Reading a Binder Interface on an FCD Domain, Step by Step

How does a small helical protein hold on to a surface that is mostly greasy but edged with charge? The site here is a patch of target helices, rich in leucine and valine, with arginines, glutamates and a histidine around it. A binder has to cover the greasy part with side chains that fit and meet the charges with partners of opposite sign. The target is an FCD domain-containing protein from Microbacterium, and the binder is a 90-residue minibinder. Structures and outcomes alike are computed, read from predicted complexes and how favorable their interfaces look; nothing is measured.

Target sequence: MLELTELRRVLEPHAAALAAARIDDETVEALDRVLDEIEATTDFEAQSRLDHEFHMAISGVAGNEALTSLIDVLRSRSRAYRISDPEDAAELKVHSDAGHRAILRGLAAADPVAASAAASAHVAYTEYWVRRYSGLED
Starting binder sequence: SDQDKLNAYIERLIVRLMIALILKIMAMVANGKTKEELMAVIQEYKELLEAAHGKLQSEDADFYGEQIYLTLKMVEGMIKEYEEARKAAQ

Predicted starting complex, target first:
Amino acid sequence: MLELTELRRVLEPHAAALAAARIDDETVEALDRVLDEIEATTDFEAQSRLDHEFHMAISGVAGNEALTSLIDVLRSRSRAYRISDPEDAAELKVHSDAGHRAILRGLAAADPVAASAAASAHVAYTEYWVRRYSGLED
Amino acid sequence: SDQDKLNAYIERLIVRLMIALILKIMAMVANGKTKEELMAVIQEYKELLEAAHGKLQSEDADFYGEQIYLTLKMVEGMIKEYEEARKAAQ
């Protein structure tokens, strides 16, 4: 289902841009704490839950409920692709954590262009791993 | 099976149509198109998406129907926000 990842490539940057125009400092601080927890955890299930929480909070700020629902459903389908190799999982985590920080910087700056670009790069990087594991596993 | 191949083709078509709609609406909003022009494009894509979905016989048919519905609602919301922003500026 690589086409579903392509849909996320359109939707998640759009949600980030909308959120950057609307987000308040309290929400930025809450997201910062979520990222601290993500970075501190090595447990896959906890990281997946917190990762989902981070992205859903961003889309929730965007104010388009259908967009939030779309992203929720598409992200749930993507999380079915668990990376089993510890070195690959560690590499994904390093880049994913950096991607989250880039998105948050754009949000904190109230910069829709920066937030959108960071979200696009983040989705593209995670799509790389989905394709790699889909080609090896399925 | 031939039906499995047809279903896979239709599923790919549905996703590509949804992406094309979203990108076209975004571009039209950026270029200041009228609400009437935007709604005409939505109606055109809605008819294409519904026709494609009606031929789909896969296990995922309901999933794609939900995605089509949410995509249409999402782009309608984009137009609502666009119109509100235009009124506030005038």

The binder uses its first and third helices. On helix 1, Arg12 and Val15 pack against the target's Glu3, Ile19 against Glu6 and Leu7, and Met26 against His14. On helix 3, Phe63 covers the target's Leu4, Val73 and Arg77, Leu70 sits on Ser69 and Leu70, and Met74 packs on Ala66, Leu67 and Leu70 while its backbone hydrogen-bonds to Asn64. Two salt bridges flank these contacts: binder Asp60 with target Arg77, and binder Glu81 with target Arg22. Each step changes the parent sequence, meaning the best design so far.

The first step combines Asp60Asn + Lys73Tyr on helix 3. Asp60 holds the salt bridge with the target's Arg77, and Lys73 only grazes Ala66. Would the variant outcompete the parent sequence for the target? No, plausibly it would lose, and by a wide predicted margin, so the parent stays. Asn60 keeps just a faint touch on Arg77, while Tyr73 now packs on Ala66. A likely reason is that asparagine has no charge to offer the arginine.

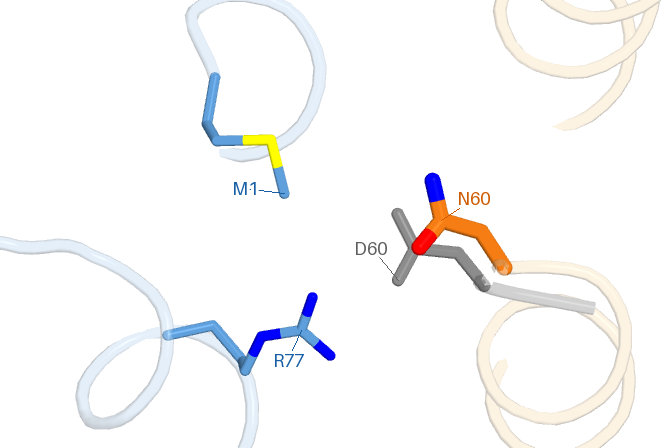
Close-up of Asp60Asn, with the old side chain in gray, the new one in orange and the target's Met1 and Arg77 in blue. The close-ups each come from a single predicted structure, whose polar contacts are dashed; some don't hold up in repeat predictions, and the text doesn't count them.

Next comes Phe63Tyr + Met74Trp, also on helix 3. Phe63 covers the target's Leu4, Val73 and Arg77; Met74 packs on Ala66, Leu67 and Leu70, with its backbone bonded to Asn64. Is this variant a stronger binder? No, it is predicted to be much weaker, and the parent is kept. The model does not place the variant reliably, so its new contacts cannot be read. Perhaps tyrosine's added polar group suits the greasy patch poorly, but the pair cannot be separated.

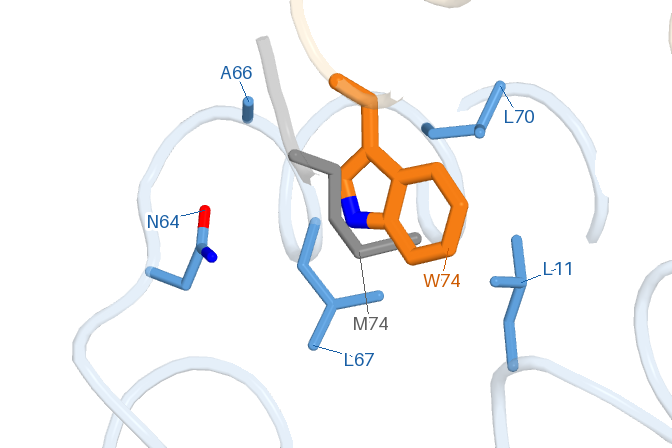
Close-up of Met74Trp, with the target's Leu11, Asn64, Ala66, Leu67 and Leu70.

On helix 1, the mutations are Glu11Val + Met26Glu. Glu11 has no lasting contact with the target, and Met26 packs on His14. Would the pair hurt how this binder sticks to the target? Yes, it is predicted to hurt, and the parent carries on. Glu26 still packs on His14 and adds a hydrogen bond to it, and Tyr64 now packs on Leu4, though Arg12 lets go of Glu3. These contacts don't clearly explain the decline.

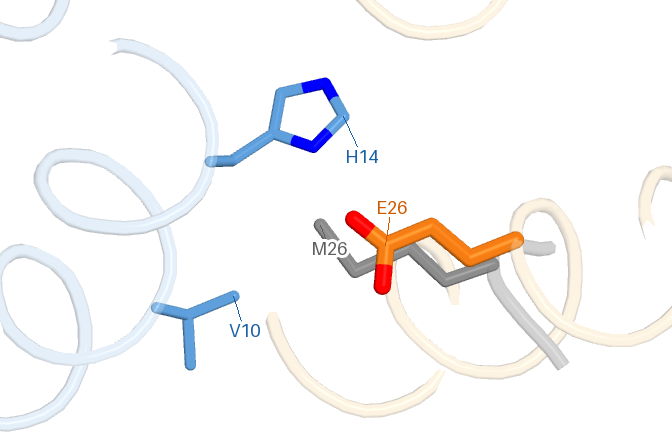
Close-up of Met26Glu, with the target's Val10 and His14.

Tyr64Trp + Leu70Ile returns to helix 3. Tyr64 just brushes the target's Met1, while Leu70 packs on Ser69 and the target's own Leu70. Would this be considered an affinity-maturing change? No, it is predicted to erode affinity badly, so the parent is unchanged. Yet Trp64 packs on Leu4 and Ile70 adds Ala66 to its contacts; the one listed loss is Met74's packing on the target's Leu70. The contacts leave so large a drop unexplained.

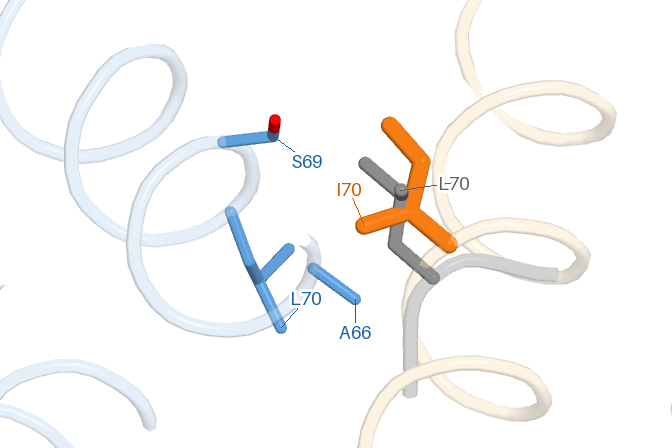
Close-up of Leu70Ile, with the target's Ala66, Ser69 and Leu70.

Now take Glu11Asn on helix 1 + Gly77Ala on helix 3. Glu11 makes no steady contact, and Gly77 lies lightly against the target's Asn64. How would binding shift if the binder took on both? It would probably strengthen, and this variant becomes the new parent sequence. Asn11 lightly touches Glu3, Ala77 touches Asn64 much as glycine did, and Met74 gains Leu11, although Arg12 loses its packing on Glu3. Removing a negative charge near the target's Glu3 may ease repulsion, but neither mutation is tried alone.

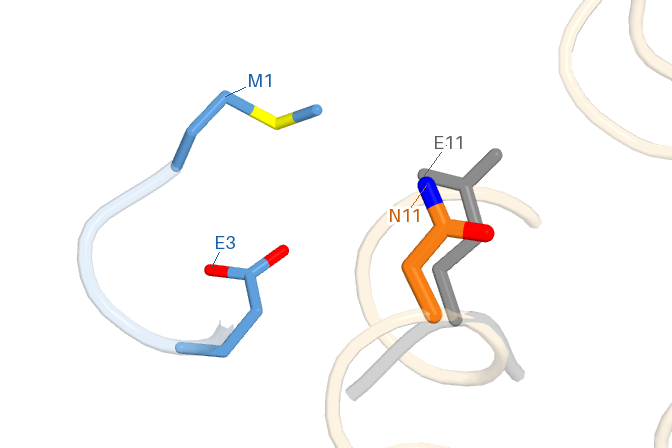
Close-up of Glu11Asn, with the target's Met1 and Glu3.

From this new parent, the next step makes Leu23Val on helix 1 + Asp60Gly on helix 3. Leu23 grazes the target's Val10, and Asp60 holds its salt bridge with Arg77. Is the variant worth pursuing for binding? No, it is predicted to bind worse, and the parent stays. Neither new residue keeps a steady contact. Glycine has no side chain to pair with the arginine, which probably matters more than the light touch lost at position 23.

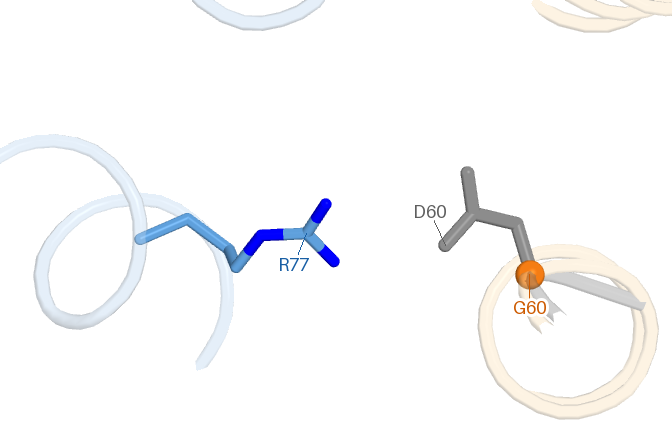
Close-up of Asp60Gly, with the target's Arg77.

Ile19Leu + Ile22Gln alters two helix 1 residues facing the target. Ile19 packs on Glu6, Leu7 and, in this parent, Val10; Ile22 lightly touches Leu7, Val10 and Leu11. Would the variant outcompete the parent sequence? No, plausibly it would lose, with a large predicted drop, and it is not adopted. The model gives no dependable placement from which to read contacts. One possible cause is glutamine's polar end, which is a poor match for three greasy neighbors.

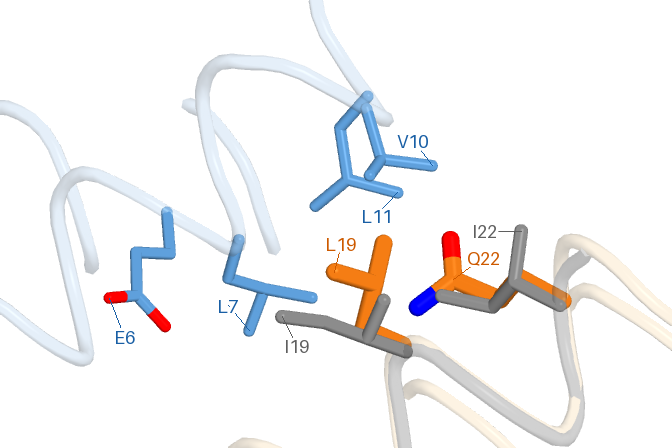
Close-up of Ile19Leu and Ile22Gln, the variant laid onto the earlier design's pose, with the target's Glu6, Leu7, Val10 and Leu11.

Leu23Phe + Glu81Asp pairs a change on helix 1 with one on helix 3. Leu23 grazes the target's Val10, and Glu81 forms the salt bridge with Arg22. Is this a stronger binder? No, it is predicted to be weaker, so the parent remains. Phe23 does pack on Val10, but Asp81 has no steady contact. Aspartate carries the same charge on a shorter side chain, and may not reach the arginine.

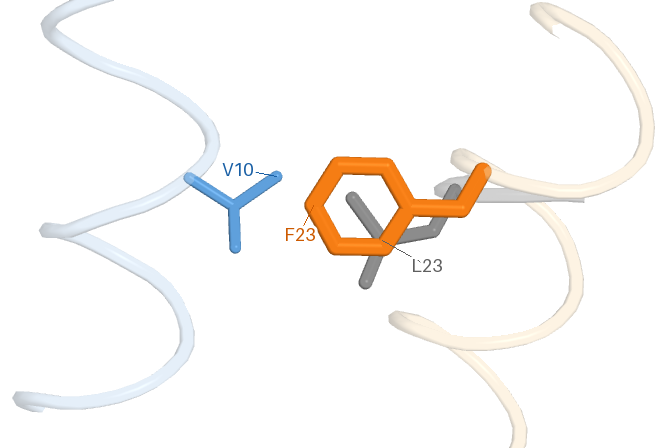
Close-up of Leu23Phe, with the target's Val10.

The next pair is Asn11Tyr + Met74His. Asn11 touches Glu3 lightly; Met74 packs on Leu11, Ala66, Leu67 and Leu70, and its backbone bonds to Asn64. Would these mutations hurt how the binder sticks to the target? Yes, they are predicted to hurt a great deal, and the parent is kept. Tyr11 still only touches Glu3. His74 gains hydrogen bonds to His14 and Asn64 and keeps the backbone bond, but packs only on Asn64 and Leu67. The polar ring probably covers the greasy surface less well than methionine.

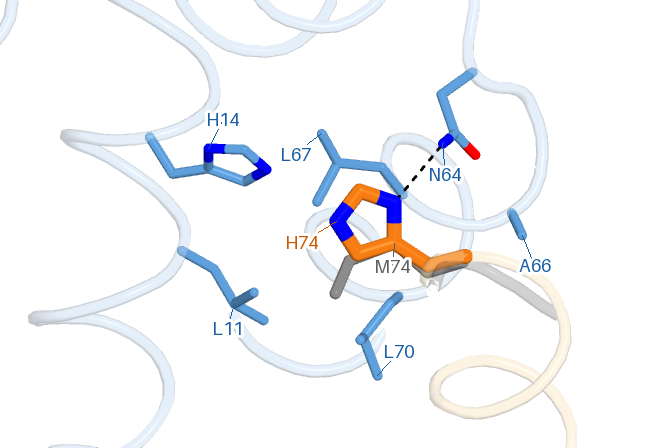
Close-up of Met74His, with the target's Leu11, His14, Asn64, Ala66, Leu67 and Leu70.

Ile22Met + Phe63Asn changes one residue on each contacting helix. Ile22 lightly touches Leu7, Val10 and Leu11, and Phe63 packs on Leu4, Val73 and Arg77. Would this count as affinity-maturing? No, affinity is predicted to erode sharply, and the parent holds. Met22 packs on all three of its neighbors and Met18 gains Leu7, but Asn63 keeps only Arg77, Ile19 loses Val10 and Met74 loses Leu11. Small, polar asparagine likely cannot replace phenylalanine's greasy cover.

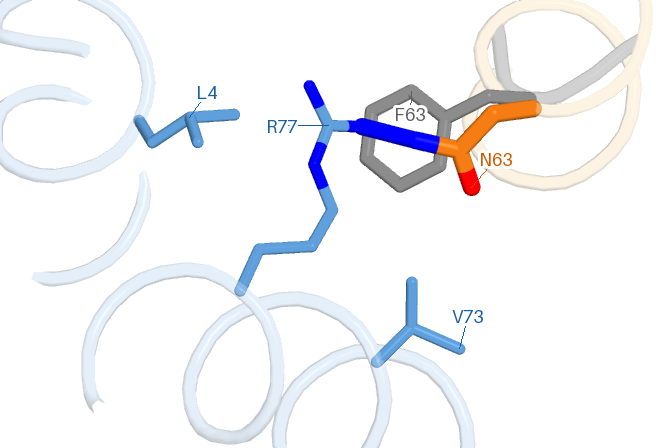
Close-up of Phe63Asn, with the target's Leu4, Val73 and Arg77.

Tyr64Asn + Leu70Trp revisits two helix 3 positions. Tyr64 now touches the target's Met1, Glu3 and Leu4, all lightly, and Leu70 packs on Ser69 and Leu70. How would binding shift? It would likely weaken, by a large predicted amount, leaving the parent in place. Asn64 has no steady contact, whereas Trp70 adds Ala66, and Arg12, Glu66 and Gln67 pack on Glu3, Val73 and Leu74 in turn. With more contacts gained than lost, the list does not account for the result.

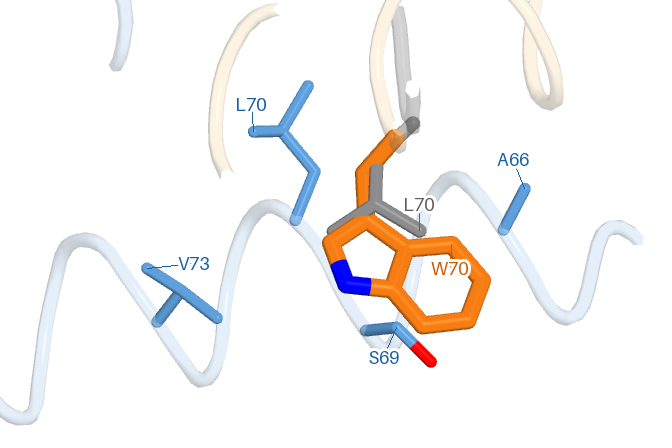
Close-up of Leu70Trp, with the target's Ala66, Ser69, Leu70 and Val73.

Phe63Leu + Met74Tyr swaps two of the main packing residues on helix 3. Phe63 covers Leu4, Val73 and Arg77; Met74 covers Leu11, Ala66, Leu67 and Leu70, with its backbone bond to Asn64. Is this variant worth pursuing for binding? No, it is predicted to bind far worse, and the parent stays. Tyr74 keeps every old contact and adds His14, including a hydrogen bond, and packing on Asn64. Met18 and Met78 also gain contacts, with Leu7 and His14. Leu63, however, loses Val73, perhaps because it lacks the broad aromatic ring.

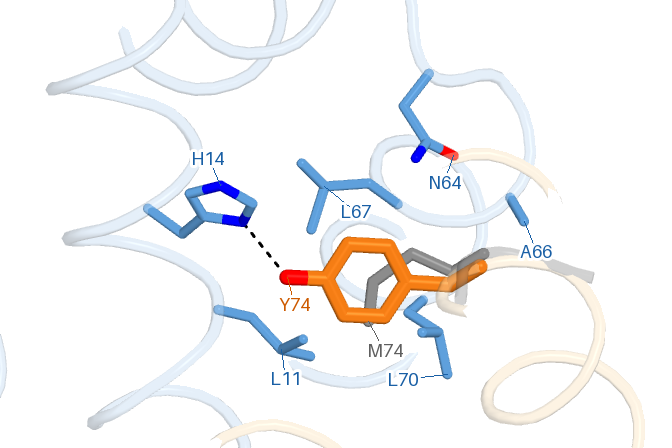
Close-up of Met74Tyr, with the target's Leu11, His14, Asn64, Ala66, Leu67 and Leu70.

Glu66Gln + Thr71Asn touches two quieter spots on helix 3: Glu66 grazes the target's Val73, and Thr71 grazes Leu70. Would the variant outcompete the parent sequence? No, plausibly it would lose, and heavily by prediction, so nothing is carried forward. The variant's placement is too uncertain to show new contacts, and the old, light ones give no clear reason for such a fall.

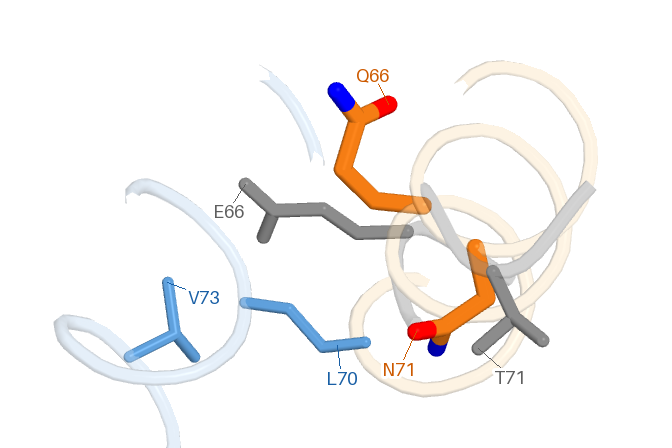
Close-up of Thr71Asn and Glu66Gln, the variant laid onto the earlier design's pose, with the target's Leu70 and Val73.

Leu70Phe + Lys73Phe puts two aromatic rings on helix 3. Leu70 packs on the target's Ser69 and Leu70, and Lys73 only grazes Ala66. Is the variant a stronger binder? No, it is predicted to be much weaker, and the parent remains. Again the pose is not settled enough to list contacts. Two bulky rings may crowd this stretch, though that is a guess.

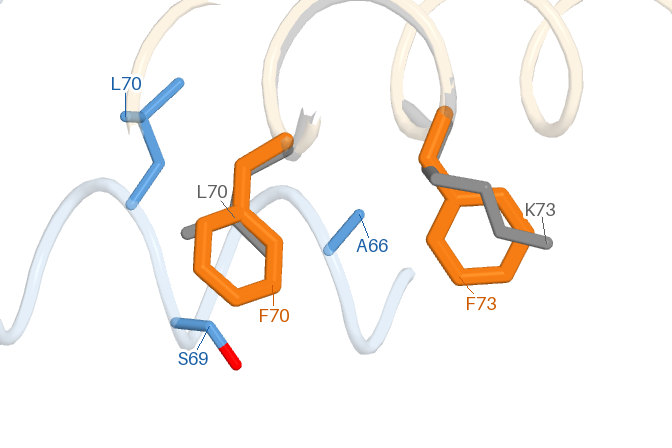
Close-up of Leu70Phe and Lys73Phe, with the target's Ala66, Ser69 and Leu70.

Asn11Ser + Glu81Asp comes next. Asn11 lightly touches the target's Glu3, and Glu81 holds the salt bridge with Arg22. Would this hurt how the binder sticks to the target? Yes, it is predicted to hurt, and the parent is retained. Ser11 has no steady contact, Asp81 only brushes Arg22, and Ile19 loses Val10. The shorter acid is again a plausible cause, although the other changes may contribute.

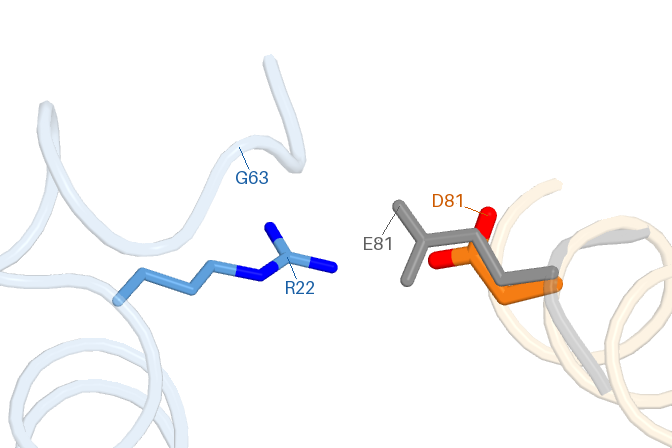
Close-up of Glu81Asp, with the target's Arg22 and Gly63.

Val29Met on helix 1 + Gln67Leu on helix 3 follows. Val29 has no steady contact with the target, while Gln67 lightly touches Leu70, Val73 and Leu74. Would this be considered an affinity-maturing change? Yes, it is predicted to mature affinity, and the variant becomes the parent sequence. Met29 still has no steady contact; Leu67 packs on Leu74. A greasy side chain probably suits these greasy neighbors better than glutamine, though Met29's share is unknown.

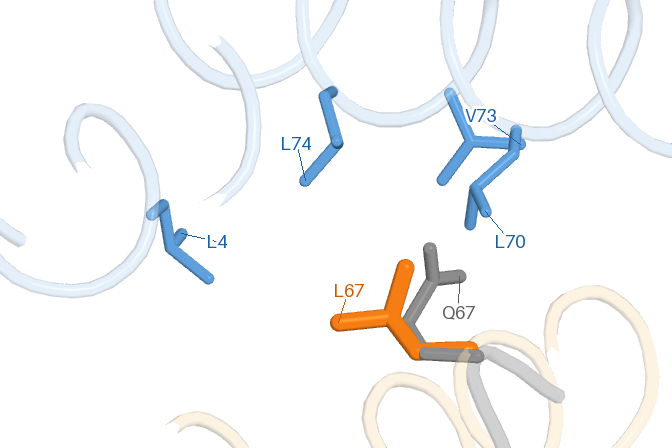
Close-up of Gln67Leu, with the target's Leu4, Leu70, Val73 and Leu74.

That last variant is the best design overall, predicted to be far better than the starting one. It carries Glu11Asn, Val29Met, Gln67Leu and Gly77Ala.

Final binder sequence: SDQDKLNAYINRLIVRLMIALILKIMAMMANGKTKEELMAVIQEYKELLEAAHGKLQSEDADFYGELIYLTLKMVEAMIKEYEEARKAAQ

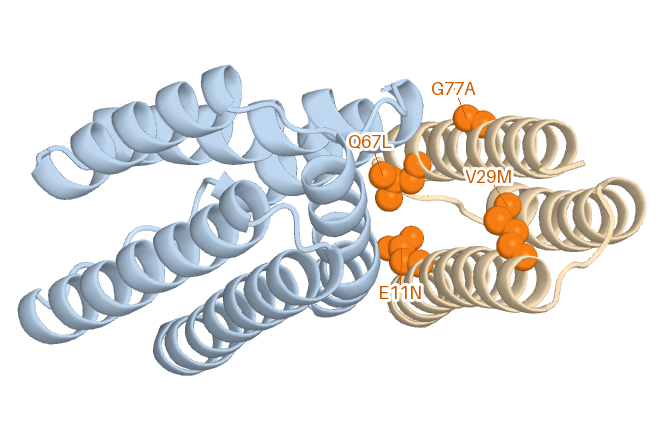
The whole final complex, with the target in pale blue, the binder in pale orange and the side chains that differ from the start as orange spheres.

What does this target want from a binder? The predictions favor a greasy center with acids placed to meet the arginines. At position 63, phenylalanine covers Leu4, Val73 and Arg77, and tyrosine, asparagine and leucine all sit in weaker variants. At 74, methionine packs on Leu11, Ala66 and Leu67 in the final model; tryptophan, histidine and tyrosine fare no better, even where they add hydrogen bonds. Leucine is favored at 70 over isoleucine, tryptophan and phenylalanine, and at 67 over glutamine. Ile19 on Glu6, Leu7 and Val10, and Tyr64 on Glu3 and Leu4, complete the packing.

For charge, keep aspartate at 60 for Arg77 and glutamate at 81 for Arg22. Both variants without the acid at 60 look worse, as do both with the shorter acid at 81. At 11, near the target's Glu3, asparagine appears in the improved design, while valine, tyrosine and serine appear in weaker ones.

Avoid polar replacements in the greasy center, and don't count on extra bulk or extra contacts to help: several variants gain contacts and are still predicted to bind worse. Every step changes two residues at once, so each of these lessons is a lean, not a proof, and only an experiment can show whether the final design binds.